# A nanobody against a Domibacillus PqqD family protein

The target is a PqqD family protein from an unclassified Domibacillus, possibly a single domain of it: MTTYVRKSEADAVELDGEWIILNMEQYTVTTINEVGGFCWELLRDKQTPESIAQAVMKEYDTQGRAVEADIEEFLAHLSRCELVDYERE

The starting binder is a 122-residue nanobody: QVQLVESGGGLVQAGASLRLSCAASGSLLDDDIYTMGWYRQAPGKQRELVAAIRSGDGSTNYADSVKGRFTISRDRAKNMVYLQMNSLKPEDTAVYYCNFLYTELFLRTQSWGQGTQVTVSS

Computed backbone of the complex, before any changes:
């Protein structure tokens, strides 16, 4: 089981439910859409892919989509961007 | 993250060739699914796509204005992307930027190099 939490130092701006995160040293821009932004807000606290997926399914109509796999991909990318910390058990 | 450094620009005569190089490094290259490419921007114009190559299957895409003259390629072992530019024309004059793009369901990450100047004189 892996838990994730967002790093507090990111230069991020929220606009209409989306997030824009800048890395000025690498000229990298990450844009997170509305559903991703919901997940990003949950990451103020430690989360698992399962806990995020359950929250997404409760908040949005996912139409039977396998949300946990999508969340795992999202979190893996955020980790590669150094936007989250993680801990394995 | 990803860092991109372009090289190979310069001043050449119409009809000449140049090869641009983009050295890439960083943790985002660990993913097998992303696109790298070249964009260019002439003074007073918008930045436009020139050529792109997908990391996974290596498929390529070219702007109509450069098809048959430009070739994008990569060296996966060295994390290099190249743009071979043949039969250069004055309208190819621009700053050329290396680009990285990753897109998935919730996010899009994009990065740019600092650019390298290509000037083609008639």
């Amino acid at each position: 089981m892996t838990t994730y939490v967002r790093k507090s130092e990111a230069d991020a701006v929220e606009l209409d439910g989306e997030w824009i995160i800048l890395n000025m040293e690498q000229y990298t821009v990450t844009t997170i859409n509305e559903v991703g932004g919901f997940c990003w807000e949950l990451l103020r606290d430690k989360q698992t892919p399962e806990s995020i997926a359950q929250a997404v399914m409760k908040e949005y109509d996912t139409q039977g989509r396998a949300v946990e796999a999508d969340i795992e991909e999202f979190l893996a990318h955020l980790s590669r961007c150094e936007l989250v910390d993680y801990e394995r058990e | 993250q990803v860092q991109l450094v372009e090289s190979g620009g310069g001043l050449v005569q119409a009809g000449a060739s140049l090869r641009l190089s983009c050295a890439a490094s960083g943790s985002l290259l660990d993913d097998d699914i992303y696109t790298m490419g070249w964009y260019r921007q002439a003074p007073g114009k918008q930045r436009e796509l020139v050529a792109a190559i997908r990391s996974g299957d290596g498929s390529t895409n070219y702007a109509d204005s450069v098809k048959g003259r430009f070739t994008i390629s990569r060296d996966r072992a060295k994390n290099m992307v190249y743009l071979q530019m043949n039969s250069l024309k004055p309208e190819d004059t621009a700053v050329y930027y290396c680009n990285f793009l990753y897109t998935e369901l919730f996010l899009r990450t994009q990065s740019w190099g600092q650019g390298t100047q290509v000037t083609v004189s008639s």

The site spans target strand residues Tyr27 to Ile32 and an adjoining helical surface that includes Val35, Phe74, His77 and Arg80. The binder's CDR3 pairs with the strand through backbone hydrogen bonds and lays side chains against the helices, while CDR1 sits by target Arg80.

All structures and binding outcomes here are computed rather than measured. Numbering is sequential along each chain, not by an antibody scheme. Each mutant carries replacements in the binder and is compared with the parent sequence, the best design up to that point.

## 1. Leucine 28 to glutamine

Predicted binding after leucine 28 to glutamine is reduced. This CDR1 leucine packs against target Arg80 and Cys81, whereas the more polar glutamine keeps only Arg80. Binder Gln1, Gln3 and Ser27 also lose contacts, suggesting that this edge of the interface loosens.

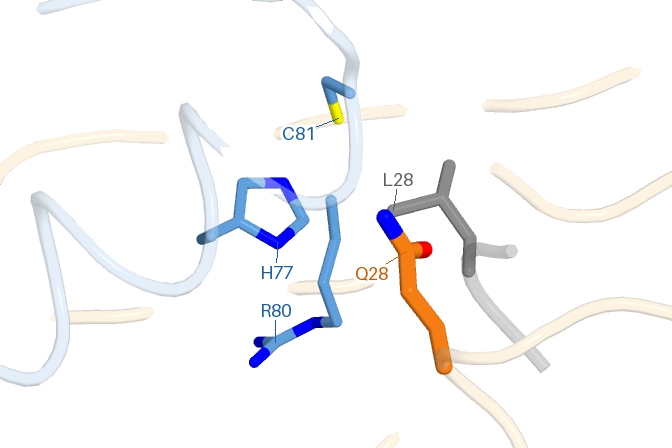
Leucine 28 to glutamine near target Arg80 and Cys81, with the old side chain gray, the new one orange and target residues blue. Each close-up shows one of several predicted models, with close polar atoms joined by dashes; only those that persist from model to model count as bonds in the text.

## 2. Threonine 109 to proline

Put simply, threonine 109 to proline makes the modelled binder stick far less tightly. The threonine hydrogen-bonds to target Thr30 and His77, and the mutant has no reliable placement. Proline removes the hydroxyl and probably distorts the paired CDR3 strand too.

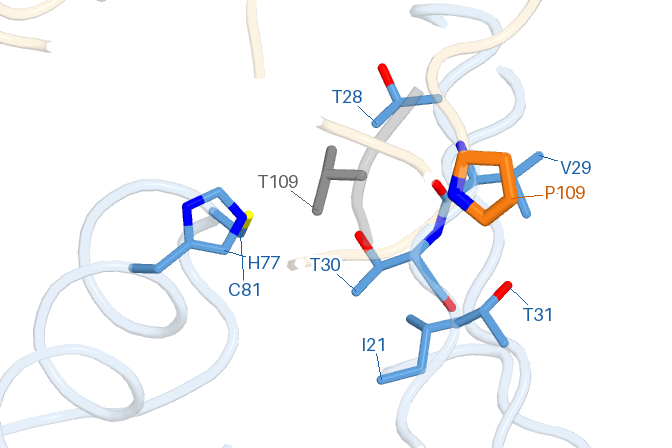
Threonine 109 to proline, laid onto the parent's pose near target Thr30 and His77.

## 3. Tyrosine 102 to glutamine, glutamine 110 to tryptophan

With tyrosine 102 to glutamine and glutamine 110 to tryptophan, predicted affinity is severely compromised. Binder Tyr102 hydrogen-bonds to target Glu73 and rests on His77, while binder Gln110 pairs with target Val29 through its backbone. The mutant's position is uncertain, and the two effects cannot be separated.

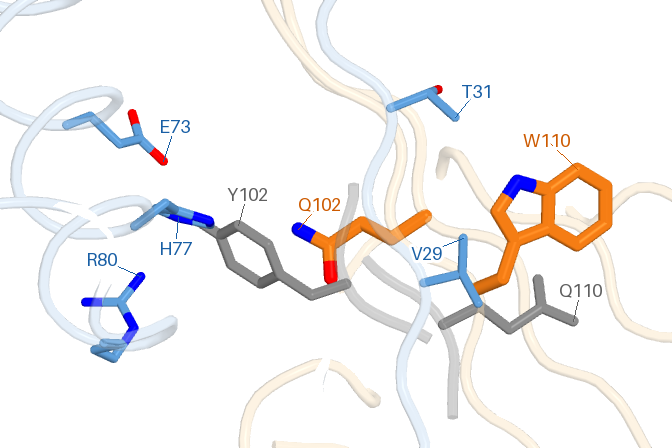
Tyrosine 102 to glutamine and glutamine 110 to tryptophan, with target Val29, Glu73 and His77.

## 4. Glutamate 104 to aspartate

Under glutamate 104 to aspartate, interaction with the target is predicted to be disfavoured, and no dependable arrangement emerges. The glutamate lies against target Phe74, close to the like-charged Glu73. Aspartate keeps the charge but may be too short for the packing.

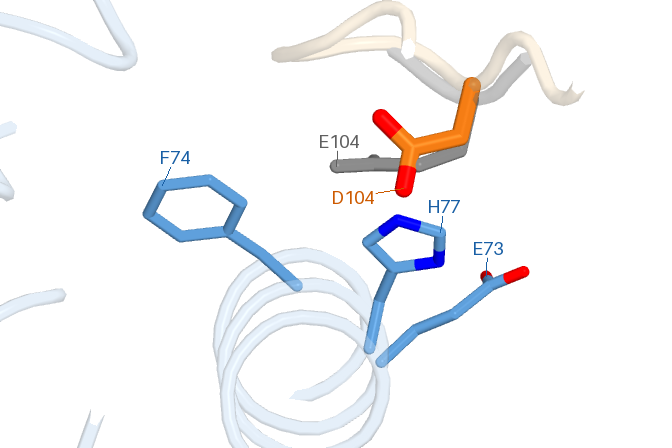
Glutamate 104 to aspartate beside target Glu73 and Phe74.

## 5. Leucine 107 to tyrosine

With leucine 107 to tyrosine applied, computed binding is greatly reduced. The leucine nestles among target Ile32, Phe74, His77 and Leu78. The mutant cannot be placed with confidence, perhaps because a rigid ring with a hydroxyl fits this largely nonpolar pocket poorly.

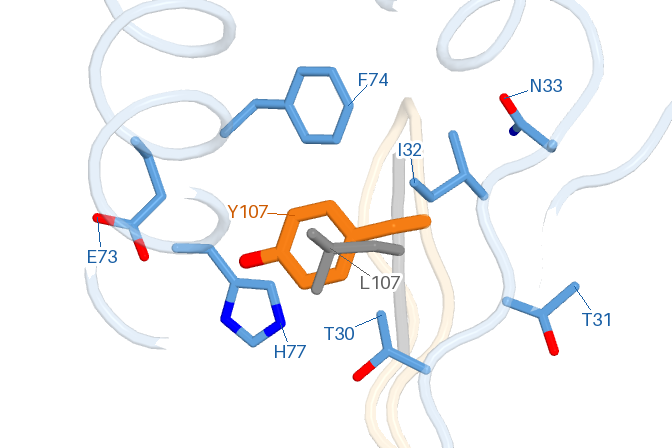
Leucine 107 to tyrosine among target Ile32, Phe74 and His77.

## 6. Serine 111 to glutamate

As for serine 111 to glutamate, the modelled binder ends up binding much worse, without a settled orientation. The serine packs on target Thr28 and hydrogen-bonds to it and to the backbone of Gln26 and Tyr27. A negative charge may be unwelcome so near backbone carbonyls.

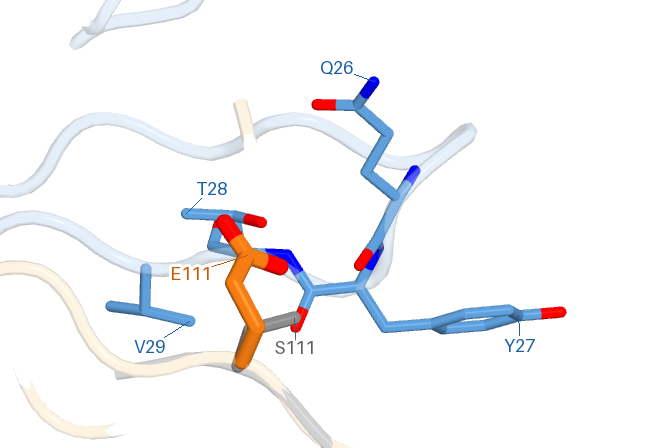
Serine 111 to glutamate, laid onto the parent's pose near target Gln26, Tyr27 and Thr28.

## 7. Leucine 107 to glutamine

Predicted binding after leucine 107 to glutamine is sharply reduced, and the complex is ill defined. Glutamine is near leucine in size, but burying its amide between target Ile32, Phe74 and Leu78 is probably costly.

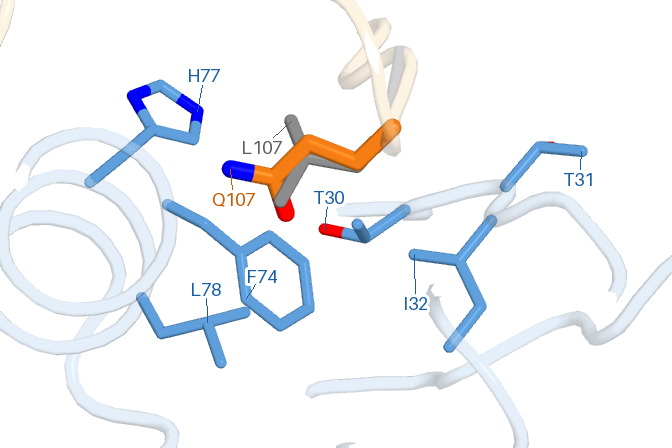
Leucine 107 to glutamine among target Ile32, Phe74, His77 and Leu78.

## 8. Leucine 28 to methionine, tyrosine 102 to leucine

Together, leucine 28 to methionine and tyrosine 102 to leucine make the binder stick much less tightly in the prediction, with no clear fit. Methionine alters the shape facing target Arg80 and Cys81, and leucine cannot copy tyrosine's hydrogen bond to target Glu73. Either could be responsible.

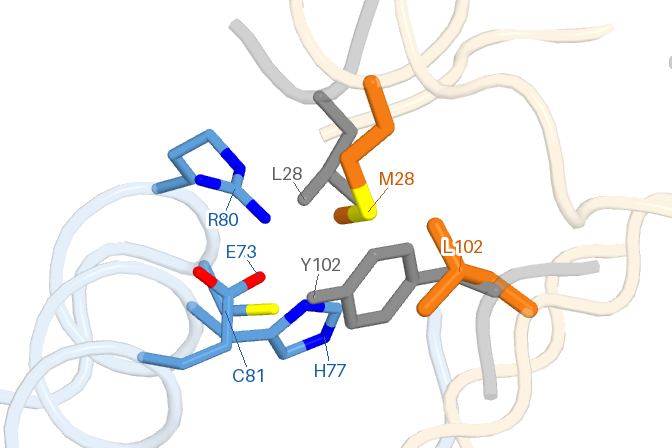
Leucine 28 to methionine and tyrosine 102 to leucine, with target Glu73, His77, Arg80 and Cys81.

## 9. Phenylalanine 106 to valine

For phenylalanine 106 to valine, expected affinity is badly compromised and the placement doubtful. The ring sits among target Val35, Gly36, Asp70, Ile71 and Phe74, while its backbone bonds to Asn33. Valine likely leaves much of that pocket empty.

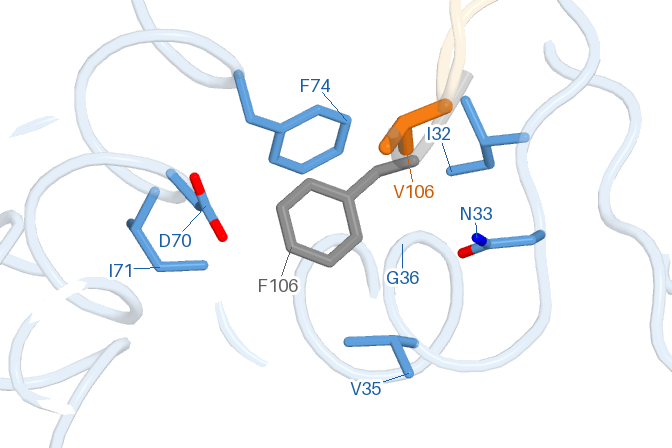
Phenylalanine 106 to valine among target Val35, Gly36, Ile71 and Phe74.

## 10. Threonine 109 to valine

Under threonine 109 to valine, the modelled interaction is strongly disfavoured, with no trustworthy structure. Valine keeps threonine's shape but swaps its hydroxyl for a methyl, which points to the hydrogen bonds with target Thr30 and His77 as important.

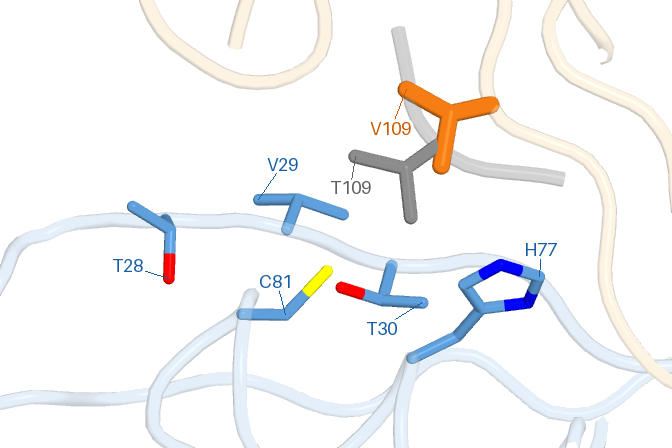
Threonine 109 to valine near target Thr30 and His77.

## 11. Tyrosine 102 to histidine

With tyrosine 102 to histidine applied, predicted binding falls steeply and the binder's location is unresolved. Histidine is aromatic but shorter, and may be unable to reach target Glu73 while resting on His77.

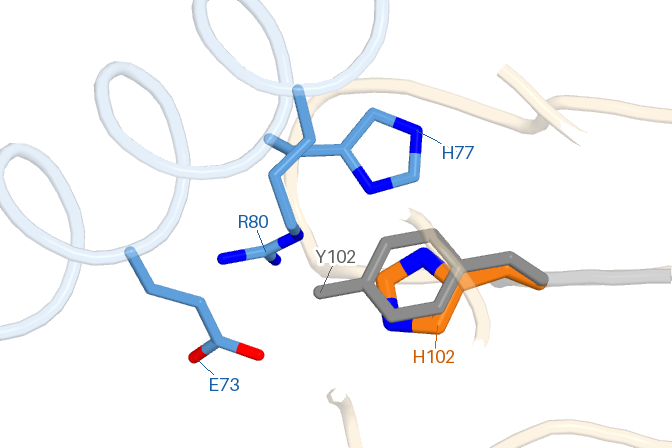
Tyrosine 102 to histidine near target Glu73 and His77.

## 12. Glutamate 104 to threonine

As for glutamate 104 to threonine, the binder is expected to bind far worse, and it docks unreliably. Removing the charge beside target Glu73 might seem helpful. Yet threonine, like aspartate, is short, so reach toward target Phe74 may matter more.

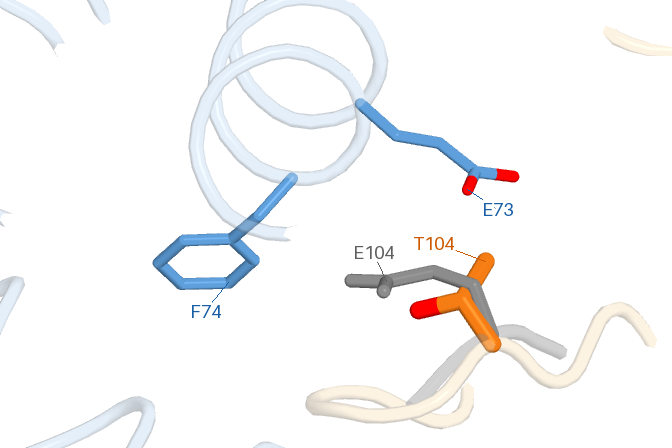
Glutamate 104 to threonine beside target Glu73 and Phe74.

## 13. Phenylalanine 106 to isoleucine, serine 111 to aspartate

After phenylalanine 106 to isoleucine and serine 111 to aspartate, computed binding is heavily reduced, with no convincing complex. The mutant loses the ring beside target Phe74 and puts an acid by target Thr28. Both changes resemble earlier unfavourable ones, but neither is isolated here.

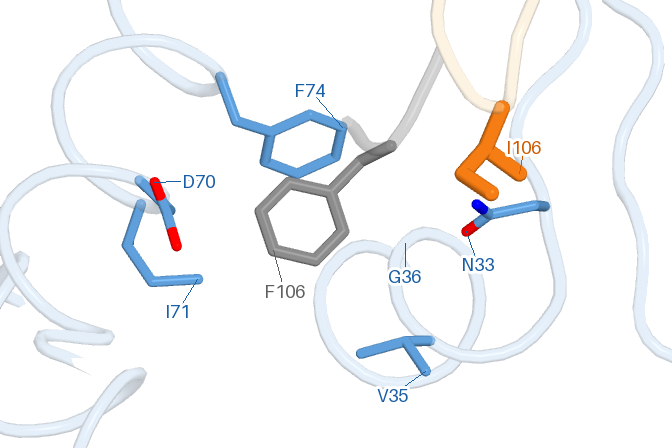
Phenylalanine 106 to isoleucine, laid onto the parent's pose near target Val35, Ile71 and Phe74.

## 14. Leucine 107 to asparagine

Put simply, leucine 107 to asparagine is predicted to make the binder stick far more weakly, leaving its orientation in doubt. Like tyrosine and glutamine, asparagine brings a polar group to the pocket by target Ile32 and Leu78, which seems to require a nonpolar occupant.

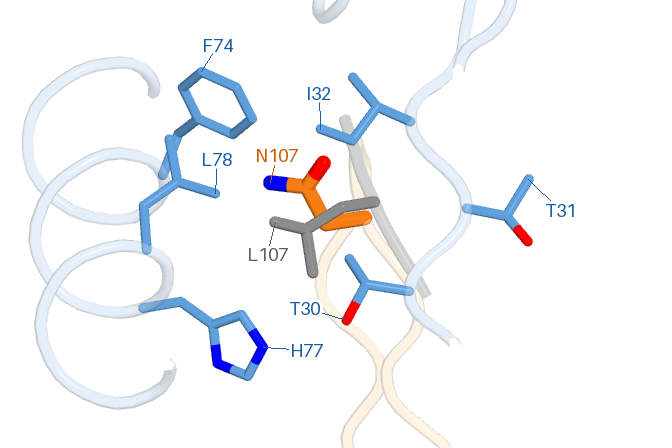
Leucine 107 to asparagine, laid onto the parent's pose near target Ile32, Phe74 and Leu78.

## 15. Serine 111 to tyrosine

For serine 111 to tyrosine, predicted affinity is improved. Tyrosine gives up the serine's hydrogen bonds but still packs on target Thr28, which binder Thr109 now touches too. Binder Gln1 gains a hydrogen bond to target Gln26, while binder Gln3, Ser27 and Leu28 lose contacts. A broad, uncharged ring may cover Thr28 better, and the earlier acids may have suffered more from charge than from lost bonds. This mutant becomes the parent sequence.

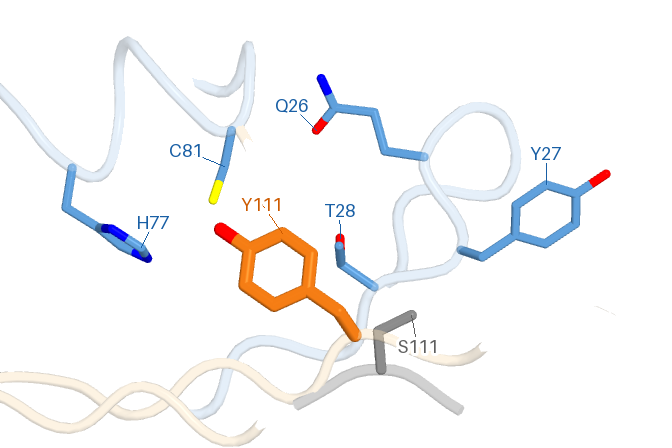
Serine 111 to tyrosine near target Gln26, Tyr27 and Thr28.

## 16. Glutamine 110 to tyrosine

Under glutamine 110 to tyrosine, the computed interaction is essentially unaffected. Both residues meet target Val29 through the same backbone pairing, so the side chain appears to contribute little. The parent sequence keeps glutamine.

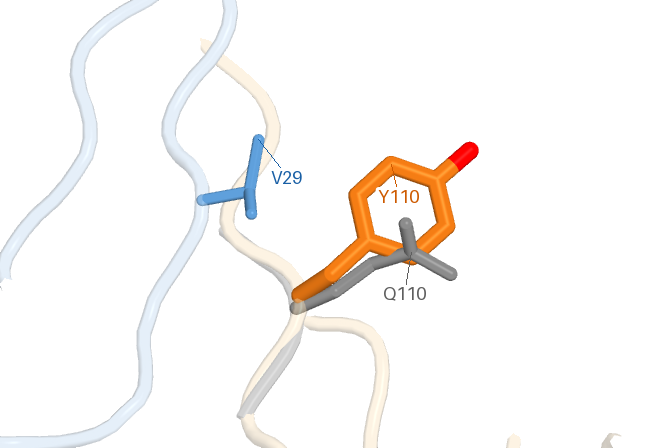
Glutamine 110 to tyrosine opposite target Val29.

## 17. Arginine 108 to leucine

With arginine 108 to leucine applied, modelled binding is drastically reduced and no stable placement is found. The arginine meets target Thr31 only backbone to backbone, so the contacts do not explain the loss. The position may prefer a polar side chain.

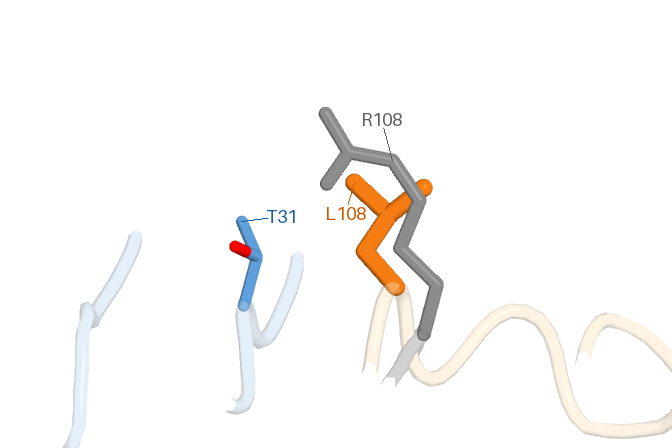
Arginine 108 to leucine, laid onto the parent's pose opposite target Thr31.

## 18. Phenylalanine 106 to tyrosine

As for phenylalanine 106 to tyrosine, the binder ends up binding better in the prediction. Tyrosine keeps the backbone bond to target Asn33 and packs against Val35, Gly36, Asp70, Ile71 and Phe74 as before. No new contact explains the gain, though the larger side chain may fill the pocket more fully. The replacement joins the parent sequence.

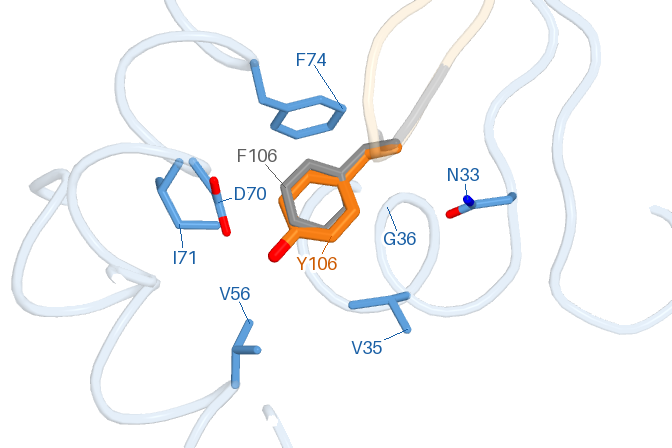
Phenylalanine 106 to tyrosine among target Val35, Val56, Ile71 and Phe74.

## 19. Leucine 105 to glutamate, arginine 108 to glutamate

After leucine 105 to glutamate and arginine 108 to glutamate, predicted binding is improved. Binder Glu105 keeps leucine's backbone bond to target Asn33 and its packing on Arg65 and Asp70. It adds a salt bridge to Arg65, at the price of a like charge near Asp70. Binder Glu108 still pairs with target Thr31, and binder Glu104 gains packing on target Glu73 and a hydrogen bond to the Phe74 backbone. The salt bridge is a plausible contributor, but neither replacement is tested alone. Both are kept.

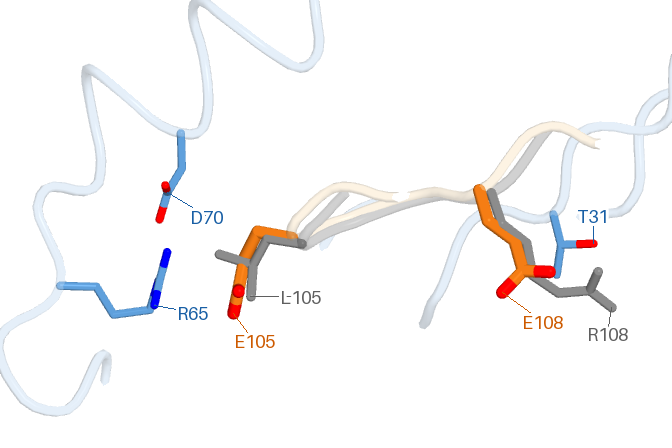
Leucine 105 to glutamate and arginine 108 to glutamate, with target Thr31, Arg65 and Asp70.

## The best design

The best design carries Glu105, Tyr106, Glu108 and Tyr111, all in CDR3. It is predicted to bind far better than the starting nanobody, with a confidently modelled interface.

Its sequence is: QVQLVESGGGLVQAGASLRLSCAASGSLLDDDIYTMGWYRQAPGKQRELVAAIRSGDGSTNYADSVKGRFTISRDRAKNMVYLQMNSLKPEDTAVYYCNFLYTEEYLETQYWGQGTQVTVSS

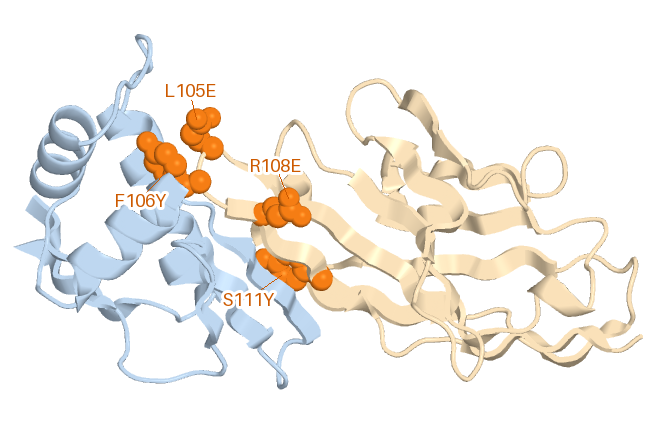
The final complex, with the target pale blue, the binder pale orange and the side chains that differ from the start as orange spheres.

## What this target wants

The predictions favour a CDR3 that pairs its backbone with the target strand and anchors two side chains against the helices. Binder position 106 wants an aromatic ring, with tyrosine the best tried, and position 107 wants leucine. Smaller branched residues at 106 and polar groups at 107 are best avoided.

Around these anchors, the models favour keeping binder Thr109 for its bonds to target Thr30 and His77, Tyr102 for target Glu73 and His77, the long Glu104 against target Phe74, and Leu28 by target Arg80. Binder position 111 prefers tyrosine over target Thr28 and appears to reject acids, while 110 tolerates glutamine or tyrosine. Glutamates at binder positions 105 and 108 are favoured as a pair, the former facing target Arg65, whereas leucine at 108 is disfavoured.